Interface substitutions in a nanobody against an abasic site processing protein

The target was an abasic site processing protein from Bacillota.

Target sequence, possibly a single domain: MCSRYYIDLDMMEEISRVVQNIDGRIRLTQGDIRPTDVAPVIGQSEHRLELGMCRWGYPLSKGKNPVINARVETVMDKPSFQNGILYHRLLIPAGGFYEWNSLKEKSTFTRPDSSVLYMAGFCDWFENERRFVILTTTANNSMKKIHDRMPLILEREQITDWFDNNKMPVLLRQTPTLLNRQTEYEQQSLFS

Starting nanobody, numbered sequentially along the chain: QVQLVESGGALVQPGGSLRLSCAASGFTYRILTMSWYRQAPGKEREWVAAIIIIYDSASYEDSVKGRFTISRDDARNTVYLQMNSLKPEDTAVYYCARLALYGGKFYYYWGQGTQVTVSS

The predicted pose of the binder on its target:
Amino acid sequence: MCSRYYIDLDMMEEISRVVQNIDGRIRLTQGDIRPTDVAPVIGQSEHRLELGMCRWGYPLSKGKNPVINARVETVMDKPSFQNGILYHRLLIPAGGFYEWNSLKEKSTFTRPDSSVLYMAGFCDWFENERRFVILTTTANNSMKKIHDRMPLILEREQITDWFDNNKMPVLLRQTPTLLNRQTEYEQQSLFS
Amino acid sequence: QVQLVESGGALVQPGGSLRLSCAASGFTYRILTMSWYRQAPGKEREWVAAIIIIYDSASYEDSVKGRFTISRDDARNTVYLQMNSLKPEDTAVYYCARLALYGGKFYYYWGQGTQVTVSS
């Protein structure tokens, strides 16, 4: 499951071309984002895309780890997630994300052209702050050797559709594009 | 106009079985989910099971997995909940529901409910 991703400064040039508003209170932290961190997210308000901040993880059980992912296959029928997926969708921009195989060997996943990854997600209010989760789907061929789930990743051209109620359900079914994988732990086959 | 009507609720002994039905009429909207909820006296309504249309898959609340089965008959526009191995804690009013999408808006429709009582 996706439990760590990172932000780099190169992302901001692309994001500034996508959003119409950036919350002036944003304090970006370059580097890794972990559960319970506050992170930049893209939302829609009054038909305008805005970059804002949101904490990662739904605190669904007192004293337990927050829920950080939701599976696309069940998200629309889970009571804890329905309000978020229907009315408070987000995109979570990343430079890349990490995943560990069963031997706890880390891989880094990025777009082949190093452009921003837009992970689909949603938020809701818990007490007096917003919290978000990242949607996961079945891993594609670039990732299935490492883990059976991956983030639901949207293309830049699909951003408007993600915030369109009529088109959002179709996007939940899509298979993300293939990712670049880099690791320090695997040796390449001599005959690959 | 649009209507969901549940039936099949009854009094049964523990370990017994019931099949609930939910007949739908007047729906011309895009349906996203078809689900069952239940509400025991003095408690909040809780989700029981759902069919997610775009995945053609069923999902269940943990306490009913292996005992309850949701299914549908599109020709009769009816959703079923087969309930086996019933327990006193399954006693509740059972409601069917549908999540629909029309004109770019989400609508959630409820039936009137049917009473299930599990008692010896």

All structures and outcomes described here were computed, and none was measured.

The first variant, Thr33Val/Ile54Leu, changed two nanobody residues: Thr33 in CDR1, which grazed target Met76, and Ile54 in CDR2, which lay against target Pro169, Leu172 and Arg173. The model suggested lower affinity than for the starting design, which remained the reference. Val33 packed against Met76, but Leu54 lost the Leu172 contact and a backbone hydrogen bond to Arg173, and nanobody Arg30 lost its bond to target Asn166. These losses probably outweighed the added packing.

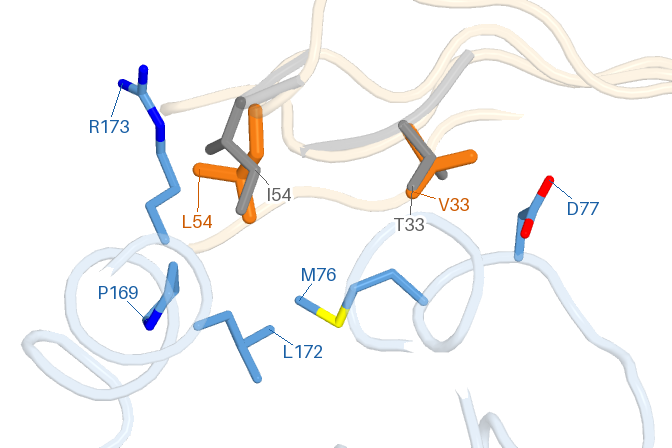
Thr33Val/Ile54Leu with target Met76, Asp77, Pro169, Leu172 and Arg173, showing old side chains in gray, new ones in orange and target residues in blue. In every panel, a dashed line is a polar contact in that particular model; only those that persist from model to model count as bonds in the text.

Ile52Val/Leu99Gly altered a CDR2 contact with target Asp77 and a CDR3 contact with target Leu86. Interaction was predicted to be strongly disfavoured, and no reliable complex emerged. Glycine leaves no side chain to cover Leu86, a plausible cause that could not be separated from the shortening at position 52.

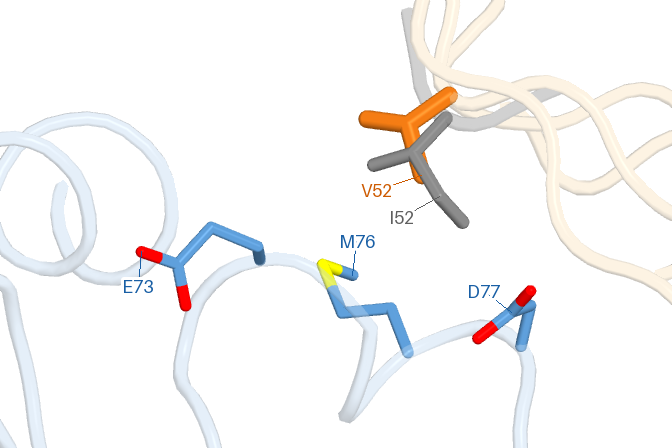
Ile52Val, superimposed on the reference pose, with target Glu73, Met76 and Asp77.

Ile54Trp/Tyr108Thr replaced the isoleucine beside target Leu172 and a CDR3 tyrosine that brushed target Gln82. Against the reference, it ranked lower for predicted binding. Trp54 retained Pro169 and Arg173 but not Leu172, Thr108 made no stable contact, and nanobody Leu32 lost target Met76. The bulky indole may have fitted this helical surface less well.

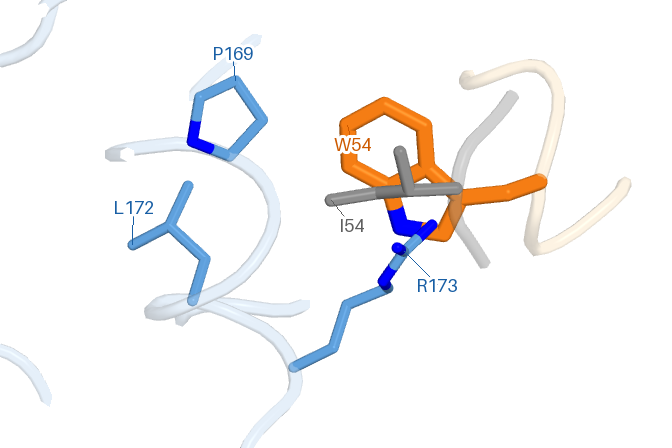
Ile54Trp with target Pro169, Leu172 and Arg173.

Thr33Met/Ile54Lys, at the positions facing target Met76 and the helix bearing Arg173, appeared to impair predicted binding severely. With no dependable pose, the cause was uncertain. Lysine may have been repelled by Arg173, or methionine may have been too long for the space beside Met76.

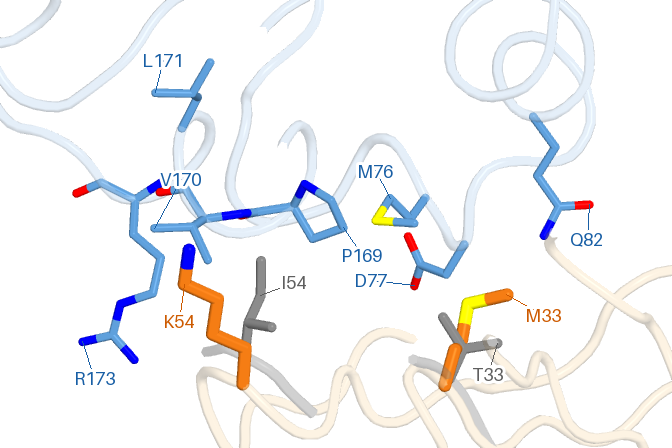
Thr33Met/Ile54Lys, superimposed on the reference pose, near target Met76, Asp77, Pro169 and Arg173.

Arg30Asn/Phe106Met replaced a CDR1 arginine bonded to the backbone of target Asn166 and a CDR3 ring nestled among target Leu86, Tyr87, Asn165 and Met168. The model suggested much lower affinity and could not place the nanobody reliably. Asparagine may have fallen short of Asn166, and flexible methionine may have been a poor substitute for a flat ring.

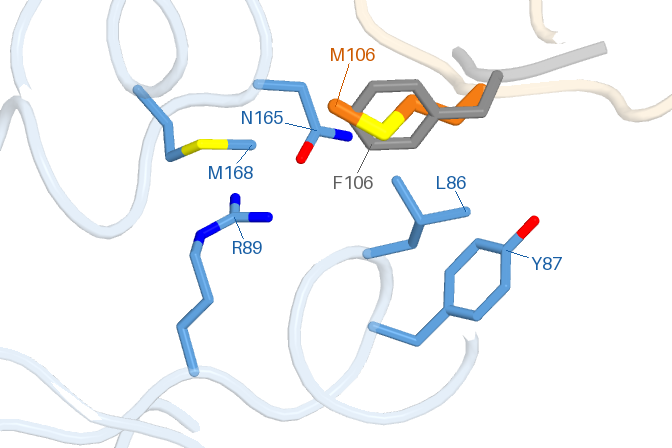
Phe106Met near target Leu86, Tyr87, Asn165 and Met168.

Thr33Met/Ile54Val/Leu101Ser changed the residues beside target Met76 and Pro169, along with a CDR3 leucine resting on target Asn165. Interaction was expected to be strongly disfavoured, and the bound arrangement was unresolved. Both the loss of nonpolar surface at positions 54 and 101 and crowding by Met33 were possible causes.

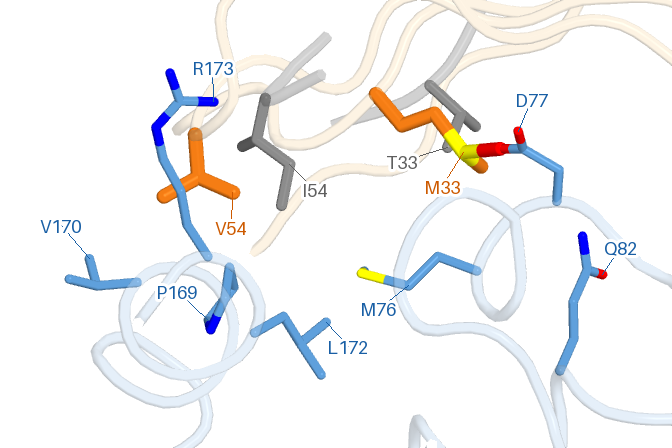
Thr33Met/Ile54Val near target Met76, Asp77, Pro169, Leu172 and Arg173.

Ile54Val/Tyr55Thr/Phe106Tyr revisited the contacts with target Pro169 and Leu86 and also replaced Tyr55, which touched target Val72, Glu73 and Arg173 and hydrogen-bonded to the Leu172 backbone. It ranked far below the reference for predicted binding, without a trustworthy pose. Removing the ring at position 55 or adding a hydroxyl at 106 could each have disturbed packing.

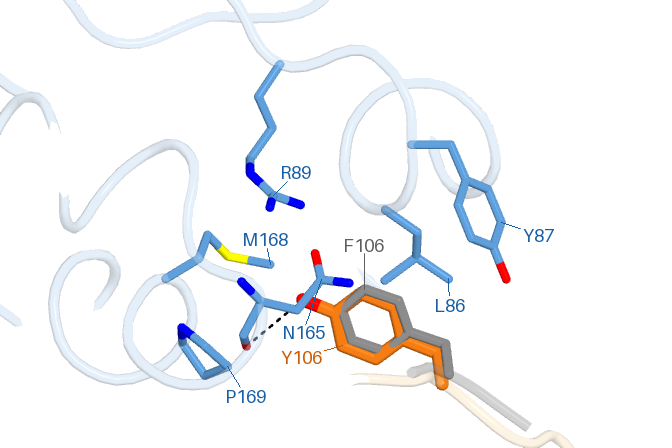
Phe106Tyr near target Leu86, Tyr87, Asn165 and Met168.

Thr33Met/Ala50Tyr changed the residues adjoining target Met76 and Asp77, respectively. It appeared to impair modelled binding greatly, and no contacts could be assigned. Tyrosine may have overfilled the space occupied by alanine, although every variant containing Met33 fared similarly.

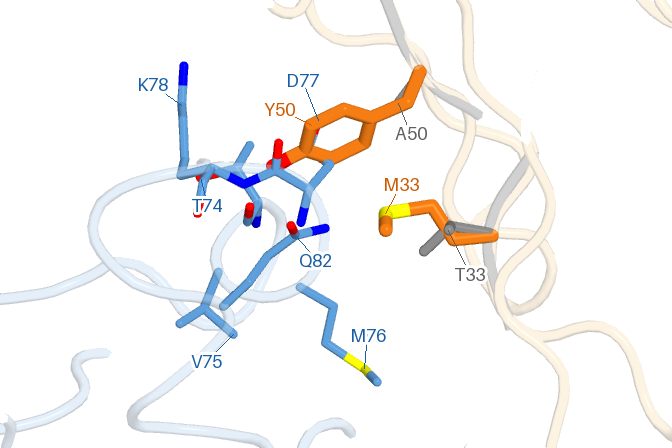
Thr33Met/Ala50Tyr, superimposed on the reference pose, near target Met76, Asp77, Lys78 and Gln82.

Phe106Leu/Tyr108Leu exchanged the rings next to target Tyr87 and Gln82 for aliphatic side chains. The model suggested a large fall in affinity and gave no credible complex. Because Tyr108 had made only marginal contact, loss of the Phe106 ring was the likelier cause.

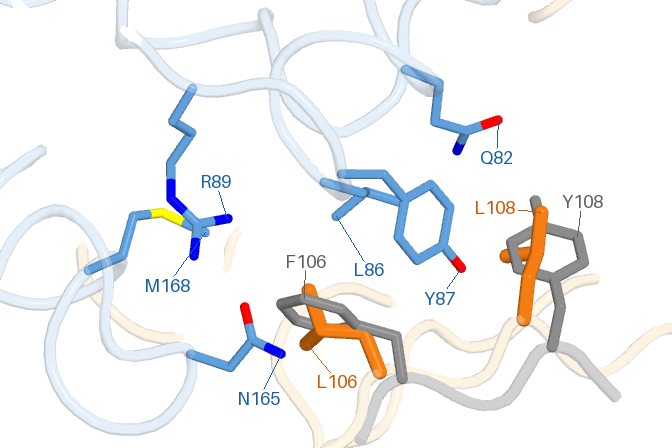
Phe106Leu/Tyr108Leu near target Gln82, Leu86, Tyr87 and Met168.

Leu32Asp/Ile52Asn/Phe106Ser replaced the leucine against target Met76 and Pro169, the isoleucine against Asp77 and the ring against Leu86 and Tyr87. Interaction was predicted to be strongly disfavoured, with no settled pose. Making three hydrophobic contact residues polar probably removed too much packing, though their individual effects were unknown.

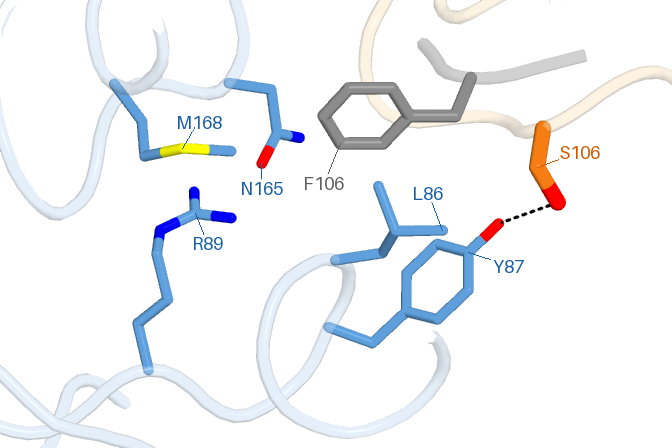
Phe106Ser near target Leu86, Tyr87, Asn165 and Met168.

Ile52Asn/Gly103Asn changed the isoleucine on target Asp77 and a CDR3 glycine that had no stable contact. It ranked higher for predicted binding and became the reference. Asn52 hydrogen-bonded to the backbone of target Glu73 and Asn103 grazed target Asn166, while nanobody Ile54 lost target Leu172. An amide may have suited this acidic patch better than isoleucine, but neither substitution was tested alone.

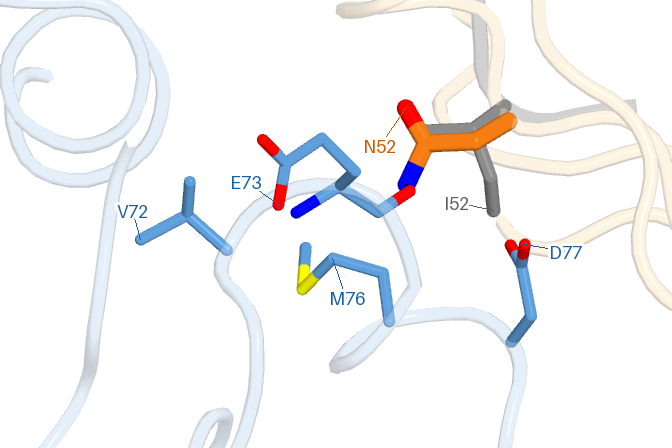
Ile52Asn with target Val72, Glu73, Met76 and Asp77.

Thr33Asn/Leu101Phe replaced the threonine, now packed against target Met76, and the leucine on target Asn165. It appeared to impair predicted binding and was not retained. Asn33 hydrogen-bonded to target Asp77 and the Met76 backbone, and Phe101 reached target Asn166 as well as Asn165. However, nanobody Arg30 and Ser59 lost their bonds to Asn166 and Asp77, and Leu32 lost target Pro169. The new contacts may have displaced more useful ones.

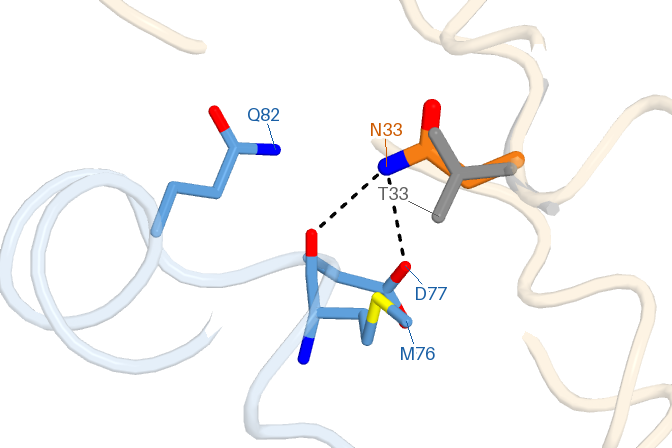
Thr33Asn with target Met76, Asp77 and Gln82.

Asn52Lys/Phe106Asp/Tyr108Thr altered the bond to target Glu73, the packing against Leu86, Tyr87 and Asn165, and the light contact with Gln82. The model suggested far lower affinity and found no convincing pose. A carboxylate facing Leu86 and Tyr87 was a likely liability, since burying a charge against nonpolar groups is costly.

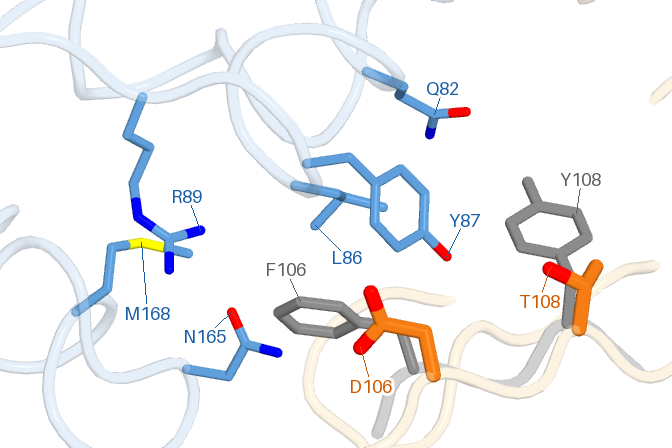
Phe106Asp/Tyr108Thr, superimposed on the reference pose, near target Gln82, Leu86, Tyr87 and Asn165.

Thr33Val/Ile54Leu/Tyr108Gln changed the threonine on target Met76, the isoleucine now touching Met76, Pro169 and Arg173, and the tyrosine near Gln82. Interaction was predicted to be favoured, and this variant became the reference. Val33 kept Met76, Leu54 lay against Pro169 and Arg173 with a backbone bond to the latter, and Gln108 only brushed Gln82. Framework Trp47 gained a bond to the backbone of target Asp77, whereas nanobody Arg30 and Asn52 lost their hydrogen bonds and Leu32 lost Pro169. These mixed changes did not clearly explain the gain. Since Thr33Val/Ile54Leu had ranked lower in the starting design, the difference presumably involved Gln108 or the Asn52/Asn103 background.

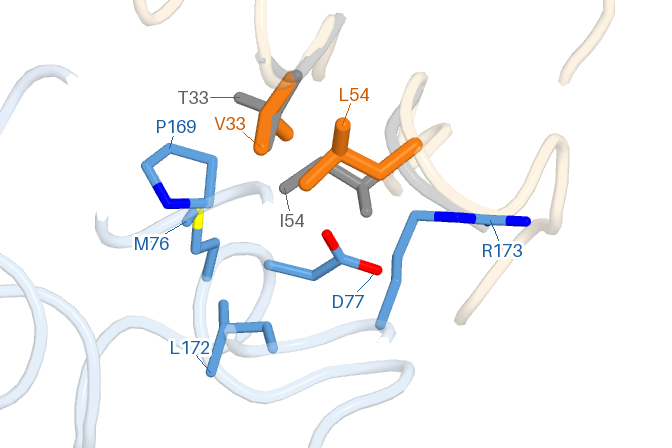
Thr33Val/Ile54Leu with target Met76, Asp77, Pro169, Leu172 and Arg173.

Tyr55Phe/Gln108Lys replaced the tyrosine bonded to the backbone of target Leu172 and the glutamine skimming target Gln82. It ranked above the reference for predicted binding and was carried forward. Phe55 gave up the hydrogen bond but packed against Leu172 as well as target Val72, Glu73 and Arg173, and Lys108 hydrogen-bonded to Gln82. Nanobody Val33 and Leu99 gained contacts with target Asp77 and Met76, respectively. Closer ring packing, the longer reach of lysine, or both may have contributed.

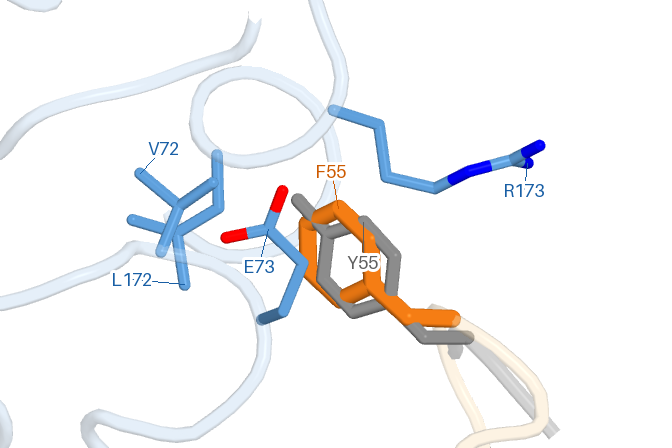
Tyr55Phe with target Val72, Glu73, Leu172 and Arg173.

The best design therefore carried Thr33Val/Ile52Asn/Ile54Leu/Tyr55Phe/Gly103Asn/Tyr108Lys. It ranked far above the starting nanobody for predicted binding, and its interface was modelled with confidence.

Final sequence: QVQLVESGGALVQPGGSLRLSCAASGFTYRILVMSWYRQAPGKEREWVAAINILFDSASYEDSVKGRFTISRDDARNTVYLQMNSLKPEDTAVYYCARLALYNGKFYKYWGQGTQVTVSS

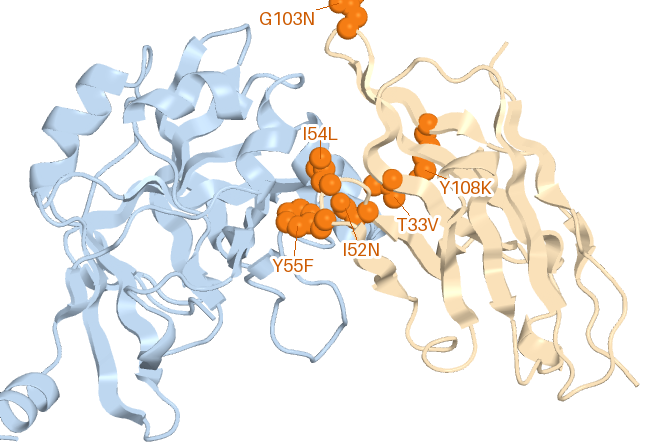
The final complex, with the target in pale blue, the nanobody in pale orange and side chains that differ from the start as orange spheres.

Overall, the predictions favoured a binder with two aromatic anchors: Phe106 against target Leu86, Tyr87, Asn165 and Met168, and Phe55 against target Val72, Glu73, Leu172 and Arg173. Moderately sized aliphatic residues at binder positions 32, 33, 54 and 99 covered target Met76, Leu86 and Pro169. Target Asp77 was a polar focus, hydrogen-bonded in the final design by binder Asn52, Ser59 and Trp47, with the small Ala50 alongside. In CDR3, the Gly104 backbone bonded to target Asn165 and Asn166, and a long hydrogen-bond donor at position 108 reached target Gln82.

The predictions disfavoured every variant that replaced binder Phe106, even with tyrosine. They also weighed against methionine or asparagine at 33, a large ring at 50 or 54, charge at 32, 52 or 54, and small side chains at 55, 99 or 101. Because substitutions were always made in combination, each of these preferences remained an inference.